The target is the UPF0102 protein VSAL_I2655 from Aliivibrio salmonicida.

Target sequence: MEKKPNKRIKGEYYELMAKRYLETHQLTFIERNFYSKTGELDLIMRDRDSFVFVEVKYRASSNYGSAQEMVTWQKQRKLQRTALFWLMKNGLSVEHTSFRFDVVAIHSQGQDINWIKNAIVEG

Starting minibinder sequence: NASLRRAERKYKEAQGRMLRHIARMEERGDDDPGLIREAVDVLDRLIDNLPRVLRARREAARRARAQ

The predicted pose of the binder on its target:
């Protein structure tokens, strides 16, 4: 099964834009639109030896909260659960695998892309 | 360092439970609310204990190099 049938064209457009943007910064693509009962992961990339779980945010207008507005605490926990589930489902050891969470915020139909590395910091 | 060993044991136990839950979810589907709640609880335990496990590993590596 190659594609989730319920993913809408607009969300797909900005997720693909984020993917291409990150690829120009030397990240390689692994998977997108991972769904589970524990949550969802928009985009999964590789940066050298690290997996990068990317949350893609789109704002159609100049109504910025900062693009660095953090993912809410409840969303952060959900992303962490789903990322750990993904790692284990793929046979990876959570404690021996390097990974991080990034946000790509896209404004003004792609005219402004802000990549926030390590957007979820534990500890 | 008994405190850090306990944290690592709890982490490994939670990881083992999560692997068993993944296997059950794949065999039975994932629409059982009880299994989903168990998976969430196990994942939360992993998240809460991971910093202690990583700290313990860094300390053990530091001691090994000092020899």
């Amino acid at each position: 099964m190659e594609k989730k049938p319920n993913k809408r064209i607009k969300g797909e457009y900005y997720e693909l834009m984020a993917k291409r943007y990150l690829e120009t910064h030397q990240l390689t693509f692994i998977e997108r639109n991972f769904y589970s009962k524990t949550g969802e992961l928009d985009l999964i990339m590789r940066d050298r030896d690290s997996f990068v779980f990317v949350e893609v945010k789109y704002r159609a207008s100049s109504n910025y909260g900062s693009a660095q507005e953090m993912v809410t605490w409840q969303k952060q926990r959900k992303l962490q659960r789903t990322a750990l589930f993904w790692l284990m489902k793929n046979g990876l050891s959570v404690e021996h695998t390097s990974f991080r969470f990034d946000v790509v915020a896209i404004h003004s139909q792609g005219q402004d892309i802000n990549w926030i590395k390590n957007a979820i910091v534990e500890g | 360092n008994a405190s850090l060993r306990r944290a690592e044991r709890k982490y490994k136990e939670a990881q083992g439970r999560m692997l068993r839950h993944i296997a059950r979810m794949e065999e039975r589907g994932d629409d059982d609310p009880g299994l989903i709640r168990e998976a969430v609880d196990v994942l939360d335990r992993l998240i809460d204990n991971l910093p202690r496990v990583l700290r313990a590993r860094r300390e053990a590596a530091r001691r090994a190099r000092a020899q």

Every structure and binding outcome here was computed, not measured.

The first candidate changed the binder's Leu46 to Ile and Arg57 to Met, both on helix 2. Leu46 had rested against the target's Met88, while Arg57 touched target Glu95 and hydrogen-bonded to His96. The predicted verdict was probably unfavorable, so the starting design stayed. Ile46 added contact with target Leu84, but Met57 gave up the hydrogen bond, which may have mattered in this pose.

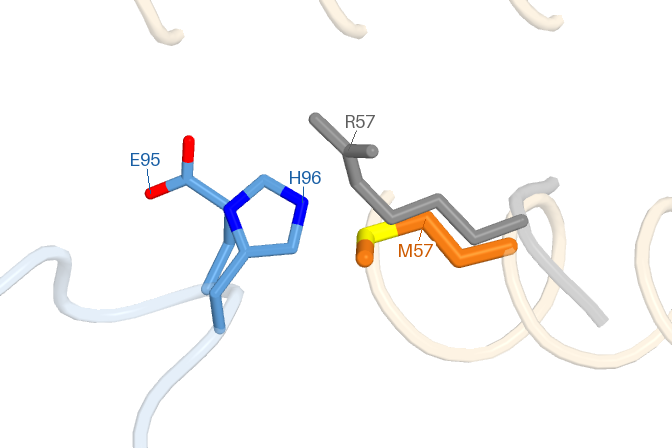
Arg57 to Met beside Glu95 and His96, with the old side chain gray, the new one orange and target residues blue. Here and below, any dashes link polar atoms that lie close in one sampled model; the text goes by what most predictions agree on, which may be fewer bonds.

Next came Tyr11 to Arg on helix 1 and Asp48 to Tyr on helix 2. Tyr11 had touched target Val94 and hydrogen-bonded to Glu95, and Asp48 had formed a salt bridge with target Arg77. These mutations were predicted to probably weaken binding. Arg11 paired with Glu95 but left Val94, and Tyr48 held no lasting contact, so the new salt bridge perhaps failed to cover the losses.

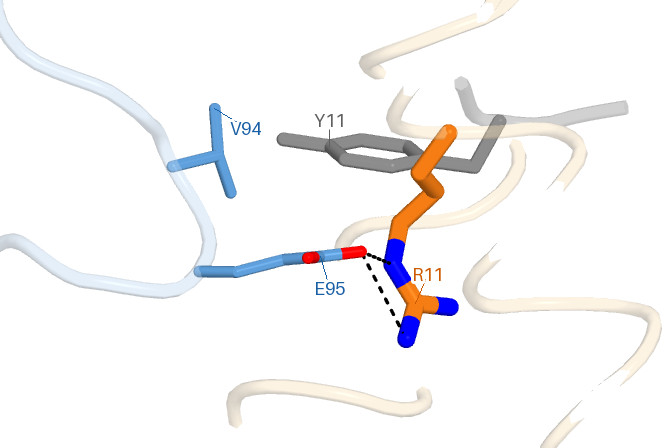
Tyr11 to Arg beside target Val94 and Glu95.

Met18 to Leu and Ile22 to Met altered helix 1 residues that lay against the target's Phe85 and Met88. The modelled grip was about as tight as before, and neither was kept. The binder shifted, with Leu18 out of contact and Met22 against target Lys37, Thr38 and Phe85, apparently an even trade.

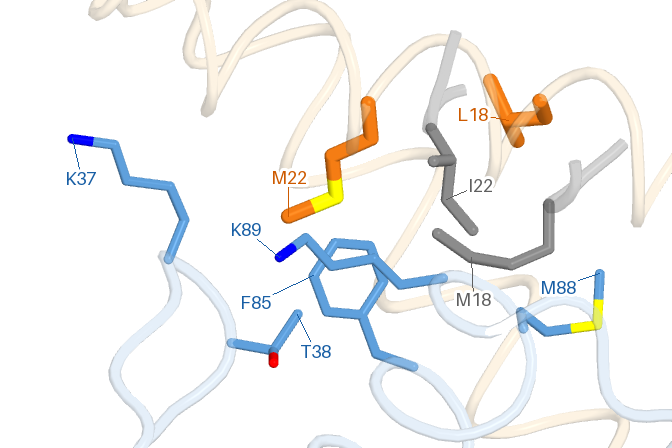
Ile22 to Met and Met18 to Leu near target Lys37, Thr38, Phe85 and Met88.

Asp30 to Lys changed a loop residue touching target Lys37, while Leu50 to Asn changed a helix 2 residue touching target Val94 and Glu95. Here, the prediction was far worse binding. Both sets of contacts vanished. Placing a positive charge near Lys37 and making a hydrophobic contact polar were each plausible causes.

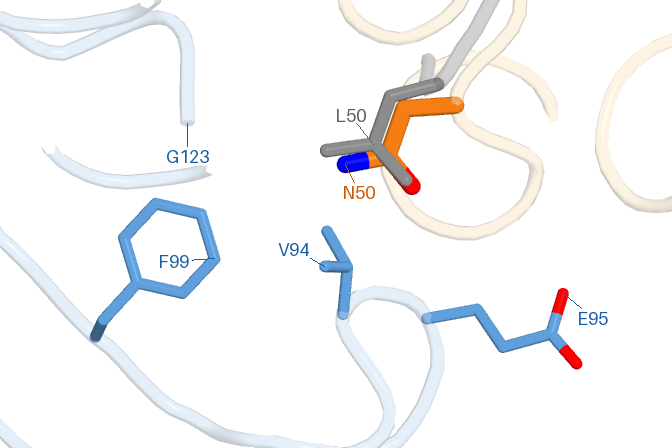
Leu50 to Asn with target Val94, Glu95, Phe99 and Gly123.

Another candidate combined Tyr11 to Phe, Gln15 to Leu, Asp30 to Glu and Arg57 to Met. Tyr11 and Gln15 had hydrogen-bonded to target Glu95, while Asp30 and Arg57 met target Lys37 and His96, respectively. I read the prediction as a non-event, and the starting design stayed. In a shifted pose, Leu15 reached target Leu84 and Glu30 bonded to the backbone of Lys37, perhaps offsetting the contacts lost at binder positions 11 and 18.

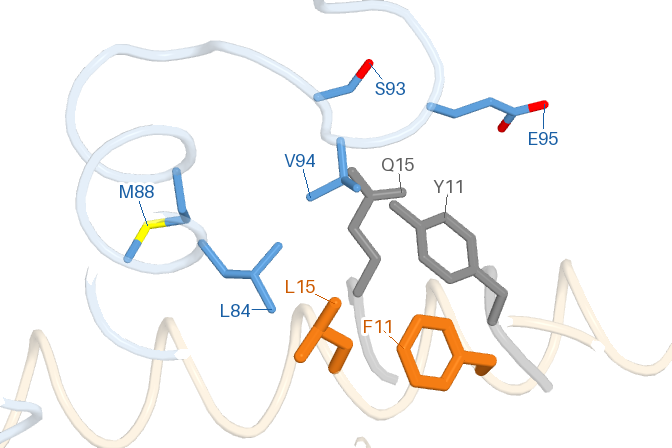
Gln15 to Leu and Tyr11 to Phe near target Leu84, Met88, Val94 and Glu95.

Asp44 to Glu came with Arg57 to Phe. On helix 2, Asp44 had formed salt bridges with target Arg77 and Arg81, and Arg57 had bonded to target His96. For predicted binding, the pair was very harmful. The binder could not be placed reliably, so contacts could not explain the drop.

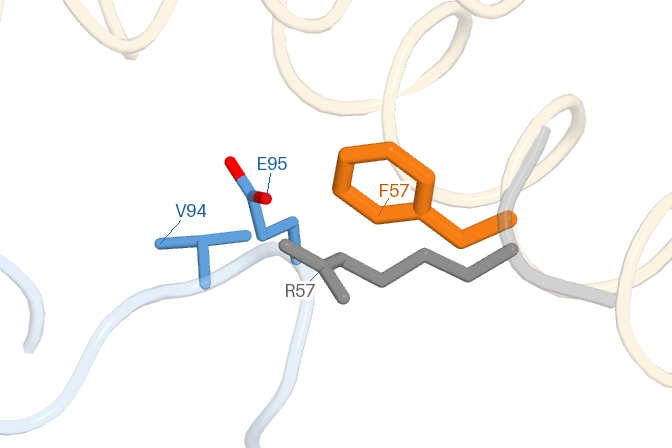
Arg57 to Phe near target Val94 and Glu95, with the old binder overlaid on the new pose.

Tyr11 to Phe and Gln15 to Leu then appeared on their own, removing the groups that hydrogen-bonded to target Glu95. The computed verdict was neutral, and they were set aside. The binder shifted again, bringing its Leu15 and Leu19 against target Leu84 while its Met18 left target Phe85 and Met88. One hydrophobic patch seemed to substitute for another.

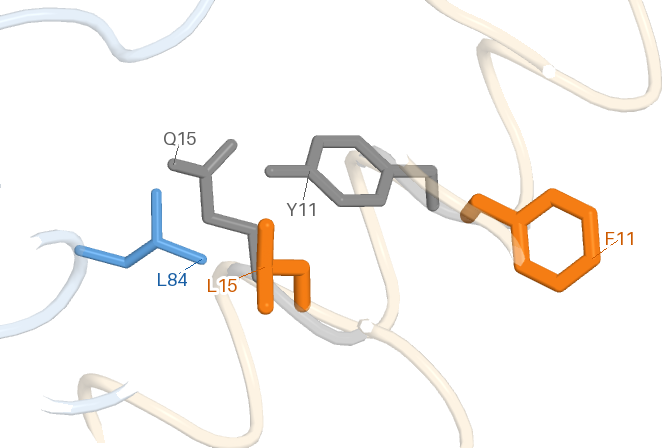
Gln15 to Leu and Tyr11 to Phe near target Leu84, with the old binder overlaid on the new pose.

Ile47 to Ser and Arg57 to Thr shortened two helix 2 side chains. Ile47 had nestled against target Arg77, Gln80 and Arg81, and Arg57 against target Glu95 and His96. The pair was expected to make binding much weaker. No dependable pose emerged, though losing the hydrophobic bulk of Ile47 was a reasonable suspect.

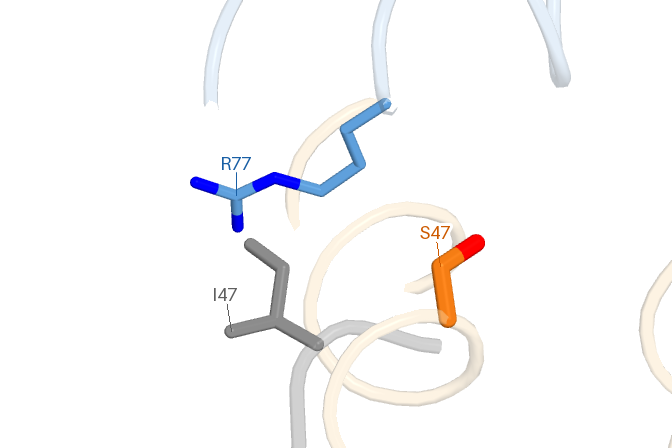
Ile47 to Ser near target Arg77, with the old binder overlaid on the new pose.

The next candidate carried Ile22 to Leu, Glu26 to Tyr, Val40 to Leu and Arg57 to Leu. On the target, Ile22 had touched Phe85 and Met88, Glu26 had grazed Lys89, Val40 had met Arg81, and Arg57 had reached Glu95 and His96. The predicted grip was far looser. With the pose uncertain, no single mutation could be blamed.

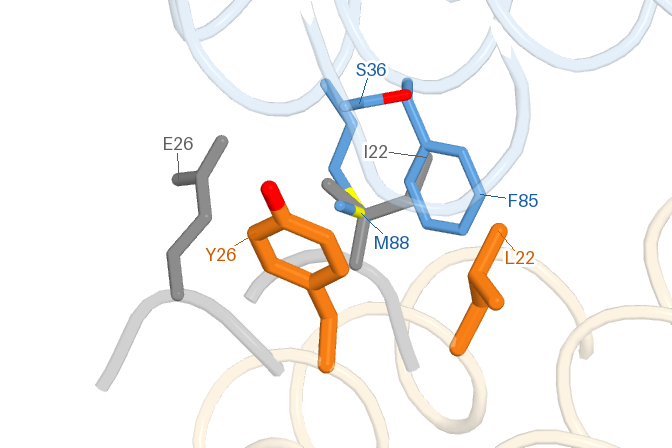
Ile22 to Leu and Glu26 to Tyr near target Ser36, Phe85 and Met88, with the old binder overlaid on the new pose.

Asp30 to Glu was then paired with Leu46 to Ile, at positions touching target Lys37 and Met88, respectively. This variant was predicted to bind better and became the best design so far. The binder shifted: Glu30 hydrogen-bonded to the backbone of Lys37, Ile46 left the interface, and Gln15 and Leu19 settled against target Leu84. Glutamate's longer reach may have suited this arrangement, although each mutation had appeared in other company without a gain.

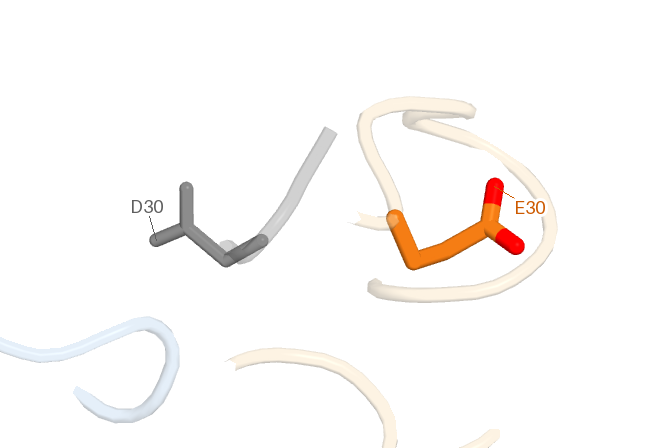
Asp30 to Glu, with the old binder overlaid on the new pose and no target residue near enough to draw.

Onto that design went Glu8 to His, Lys12 to Met and Glu27 to Asp on helix 1, plus Asp48 to Glu. Only Lys12 and Asp48 had held steady contacts, salt bridges to target Glu95 and Arg77, respectively. The prediction amounted to a slight gain, and all were kept. Met12 lay against Glu95 without the charge pairing, His8 brushed it, and Glu48 preserved the Arg77 bridge. These contacts did not explain the gain.

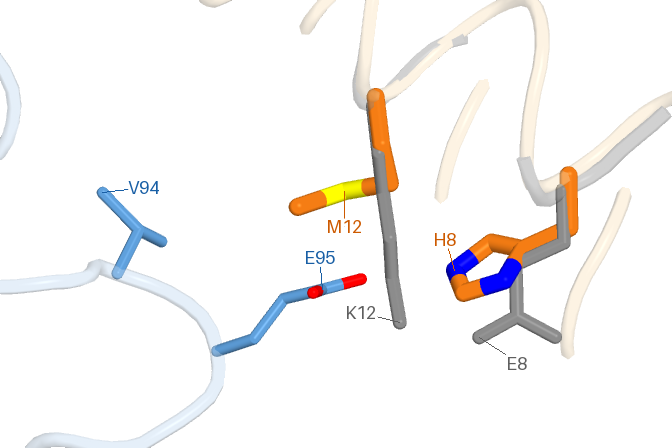
Lys12 to Met and Glu8 to His beside target Val94 and Glu95.

Lys10 to Phe, Gln15 to Leu, Ile36 to Thr and Val42 to Glu followed. Gln15 had touched target Leu84, and Ile36, on helix 2, target Lys37; the others had no regular partner. For modelled binding, the set was slightly beneficial and was carried forward. Leu15 offered Leu84 a hydrophobic neighbor, Thr36 hydrogen-bonded to Lys37, and binder Met25 also met that lysine. Any of these could have helped.

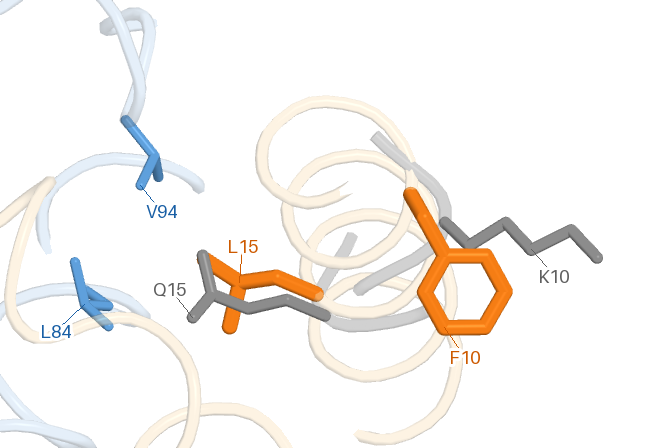
Gln15 to Leu and Lys10 to Phe with target Leu84 and Val94.

Next were Met12 to Arg, Thr36 to Val, Leu54 to Arg and Ala61 to Arg. On the target, Met12 had touched Glu95, Thr36 had bonded to Lys37, and Leu54 had skimmed Glu122, while Ala61 had no stable contact. The predicted verdict was strongly unfavorable. Arg12 and Arg54 formed salt bridges with Glu95 and Glu122, but the pose shifted, binder Leu15 and Leu19 left target Leu84, and Val36 lacked the hydrogen bond. The new charge pairs apparently could not repay those losses.

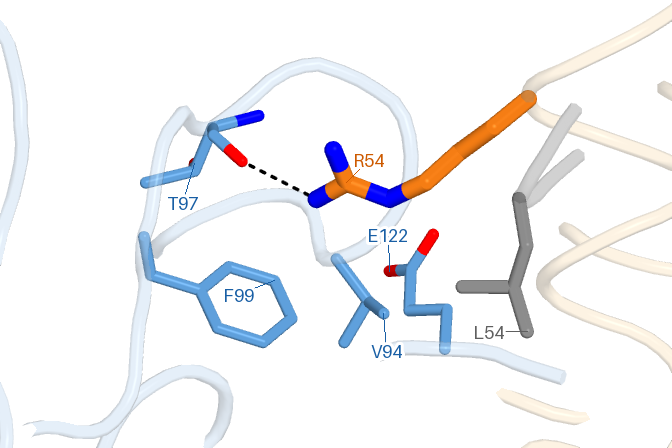
Leu54 to Arg near target Val94, Thr97, Phe99 and Glu122, with the old binder overlaid on the new pose.

Pro51 to Gly and Arg57 to Met changed helix 2 at the interface's fringe. Pro51 had brushed target Glu122 and Gly123, and Arg57 by now only grazed target Glu95. The pair was expected to tighten binding, making this the best design so far. Neither new residue held a steady contact, leaving the gain unexplained, though removing a proline might have relaxed the helix.

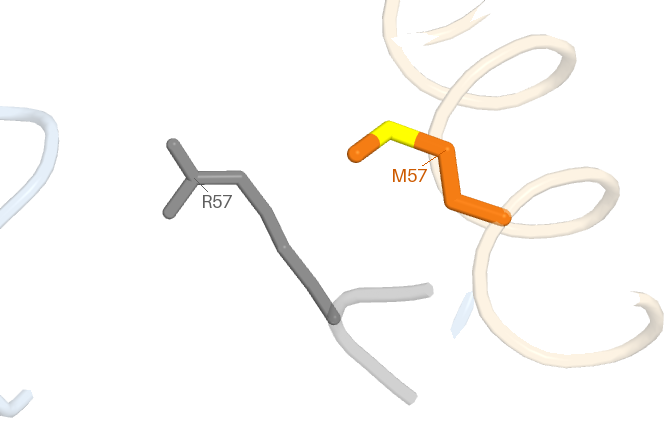
Arg57 to Met, with the old binder overlaid on the new pose and no target residue near enough to draw.

Met12 to Glu and Ala23 to Gly replaced helix 1 residues touching target Glu95 and Phe85, respectively. The computed grip was essentially unchanged, and neither was kept. Glu12 put a negative charge beside Glu95, and Gly23 made only glancing contact. A new salt bridge from binder Arg55 to target Glu122 may have compensated.

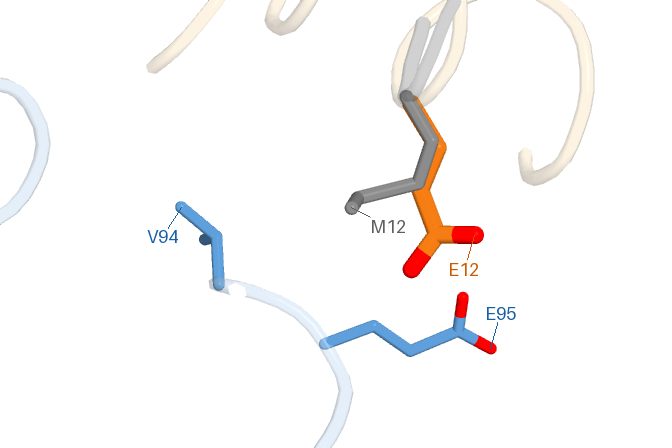
Met12 to Glu beside target Val94 and Glu95.

Glu26 to His came with Arg55 to Leu. Glu26, on helix 1, now lay against target Ser36, Lys37 and Phe85, bonding to the backbone of Lys37 and pairing with target Lys89. Arg55 only skimmed target Gly123. This time, the variant was predicted to bind worse. His26 kept just faint contacts, and binder Thr36 lost its hydrogen bond to Lys37. Losing the glutamate's network was the likelier cause, though it was not tested alone.

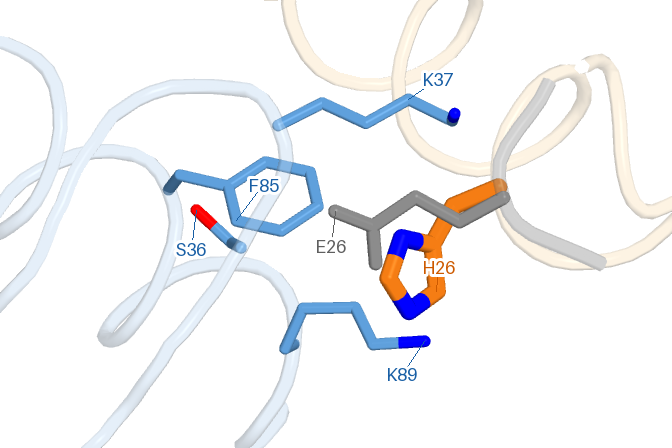
Glu26 to His among target Ser36, Lys37, Phe85 and Lys89.

Another candidate combined Met18 to Gln, Arg20 to Gln, His21 to Lys and Leu54 to Glu. Arg20 had grazed target Met88, and the rest had no persistent contact. To my eye, the prediction was a wash, and none was kept. Glu54 sat near the like-charged target Glu122, but these positions were probably too peripheral to matter much.

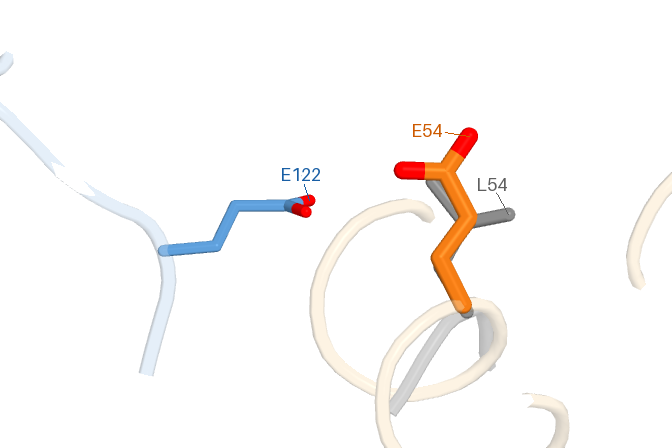
Leu54 to Glu beside target Glu122.

Ile22 to Trp and Glu26 to Ser changed the residue against target Thr38 and Phe85 and the one linking target Lys37 and Lys89. For predicted binding, the pair was severely harmful. No trustworthy pose remained. Tryptophan may have crowded the site, and serine probably lacked glutamate's needed reach and charge.

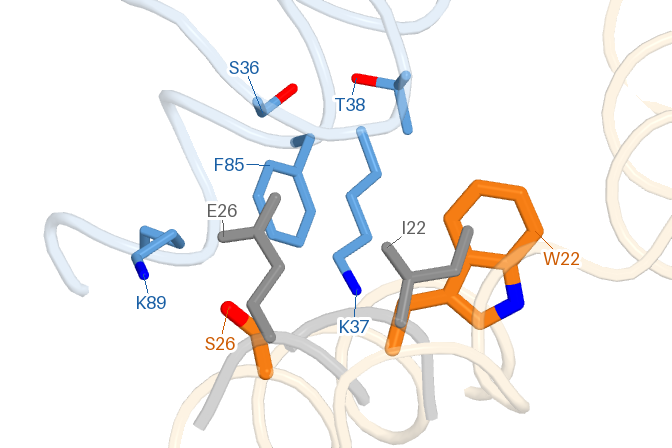
Glu26 to Ser and Ile22 to Trp with target Ser36, Lys37, Thr38, Phe85 and Lys89.

The best design overall was the candidate that added Pro51 to Gly and Arg57 to Met. It was predicted to bind far better than the start, with a confidently modelled interface.

Its sequence: NASLRRAHRFYMEALGRMLRHIARMEDRGEDDPGLTREAVDELDRIIENLGRVLRAMREAARRARAQ

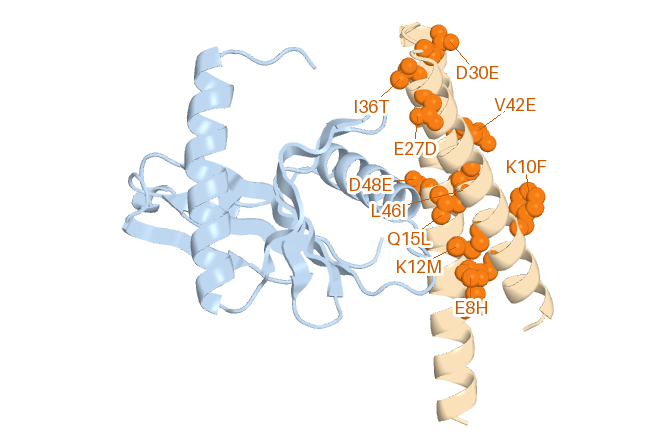
The whole final complex, with the target pale blue, the binder pale orange and side chains that differ from the start as orange spheres.

The predictions favored a hydrophobic face on binder helix 1, with Leu15, Leu19, Ile22 and Ala23 covering the target's Leu84, Phe85 and Met88, and binder Met12 resting against target Glu95. Around the target's Lys37, they favored hydrogen-bonding partners: binder Glu26, Glu30 and Thr36, with Met25 alongside and Glu26 also pairing with target Lys89. On helix 2, hydrophobic Val40, Leu43 and Ile47 surrounded target Arg81, while binder Asp44 matched its charge.

Candidates fared worse in the predictions when they replaced binder Glu26, or included tryptophan at 22, lysine at 30, glutamate at 44, or small polar residues at 47 or 50, though each of these came with other mutations. The predictions also disfavored gaining salt bridges at the edge of the interface while giving up hydrophobic cover on the target's Leu84.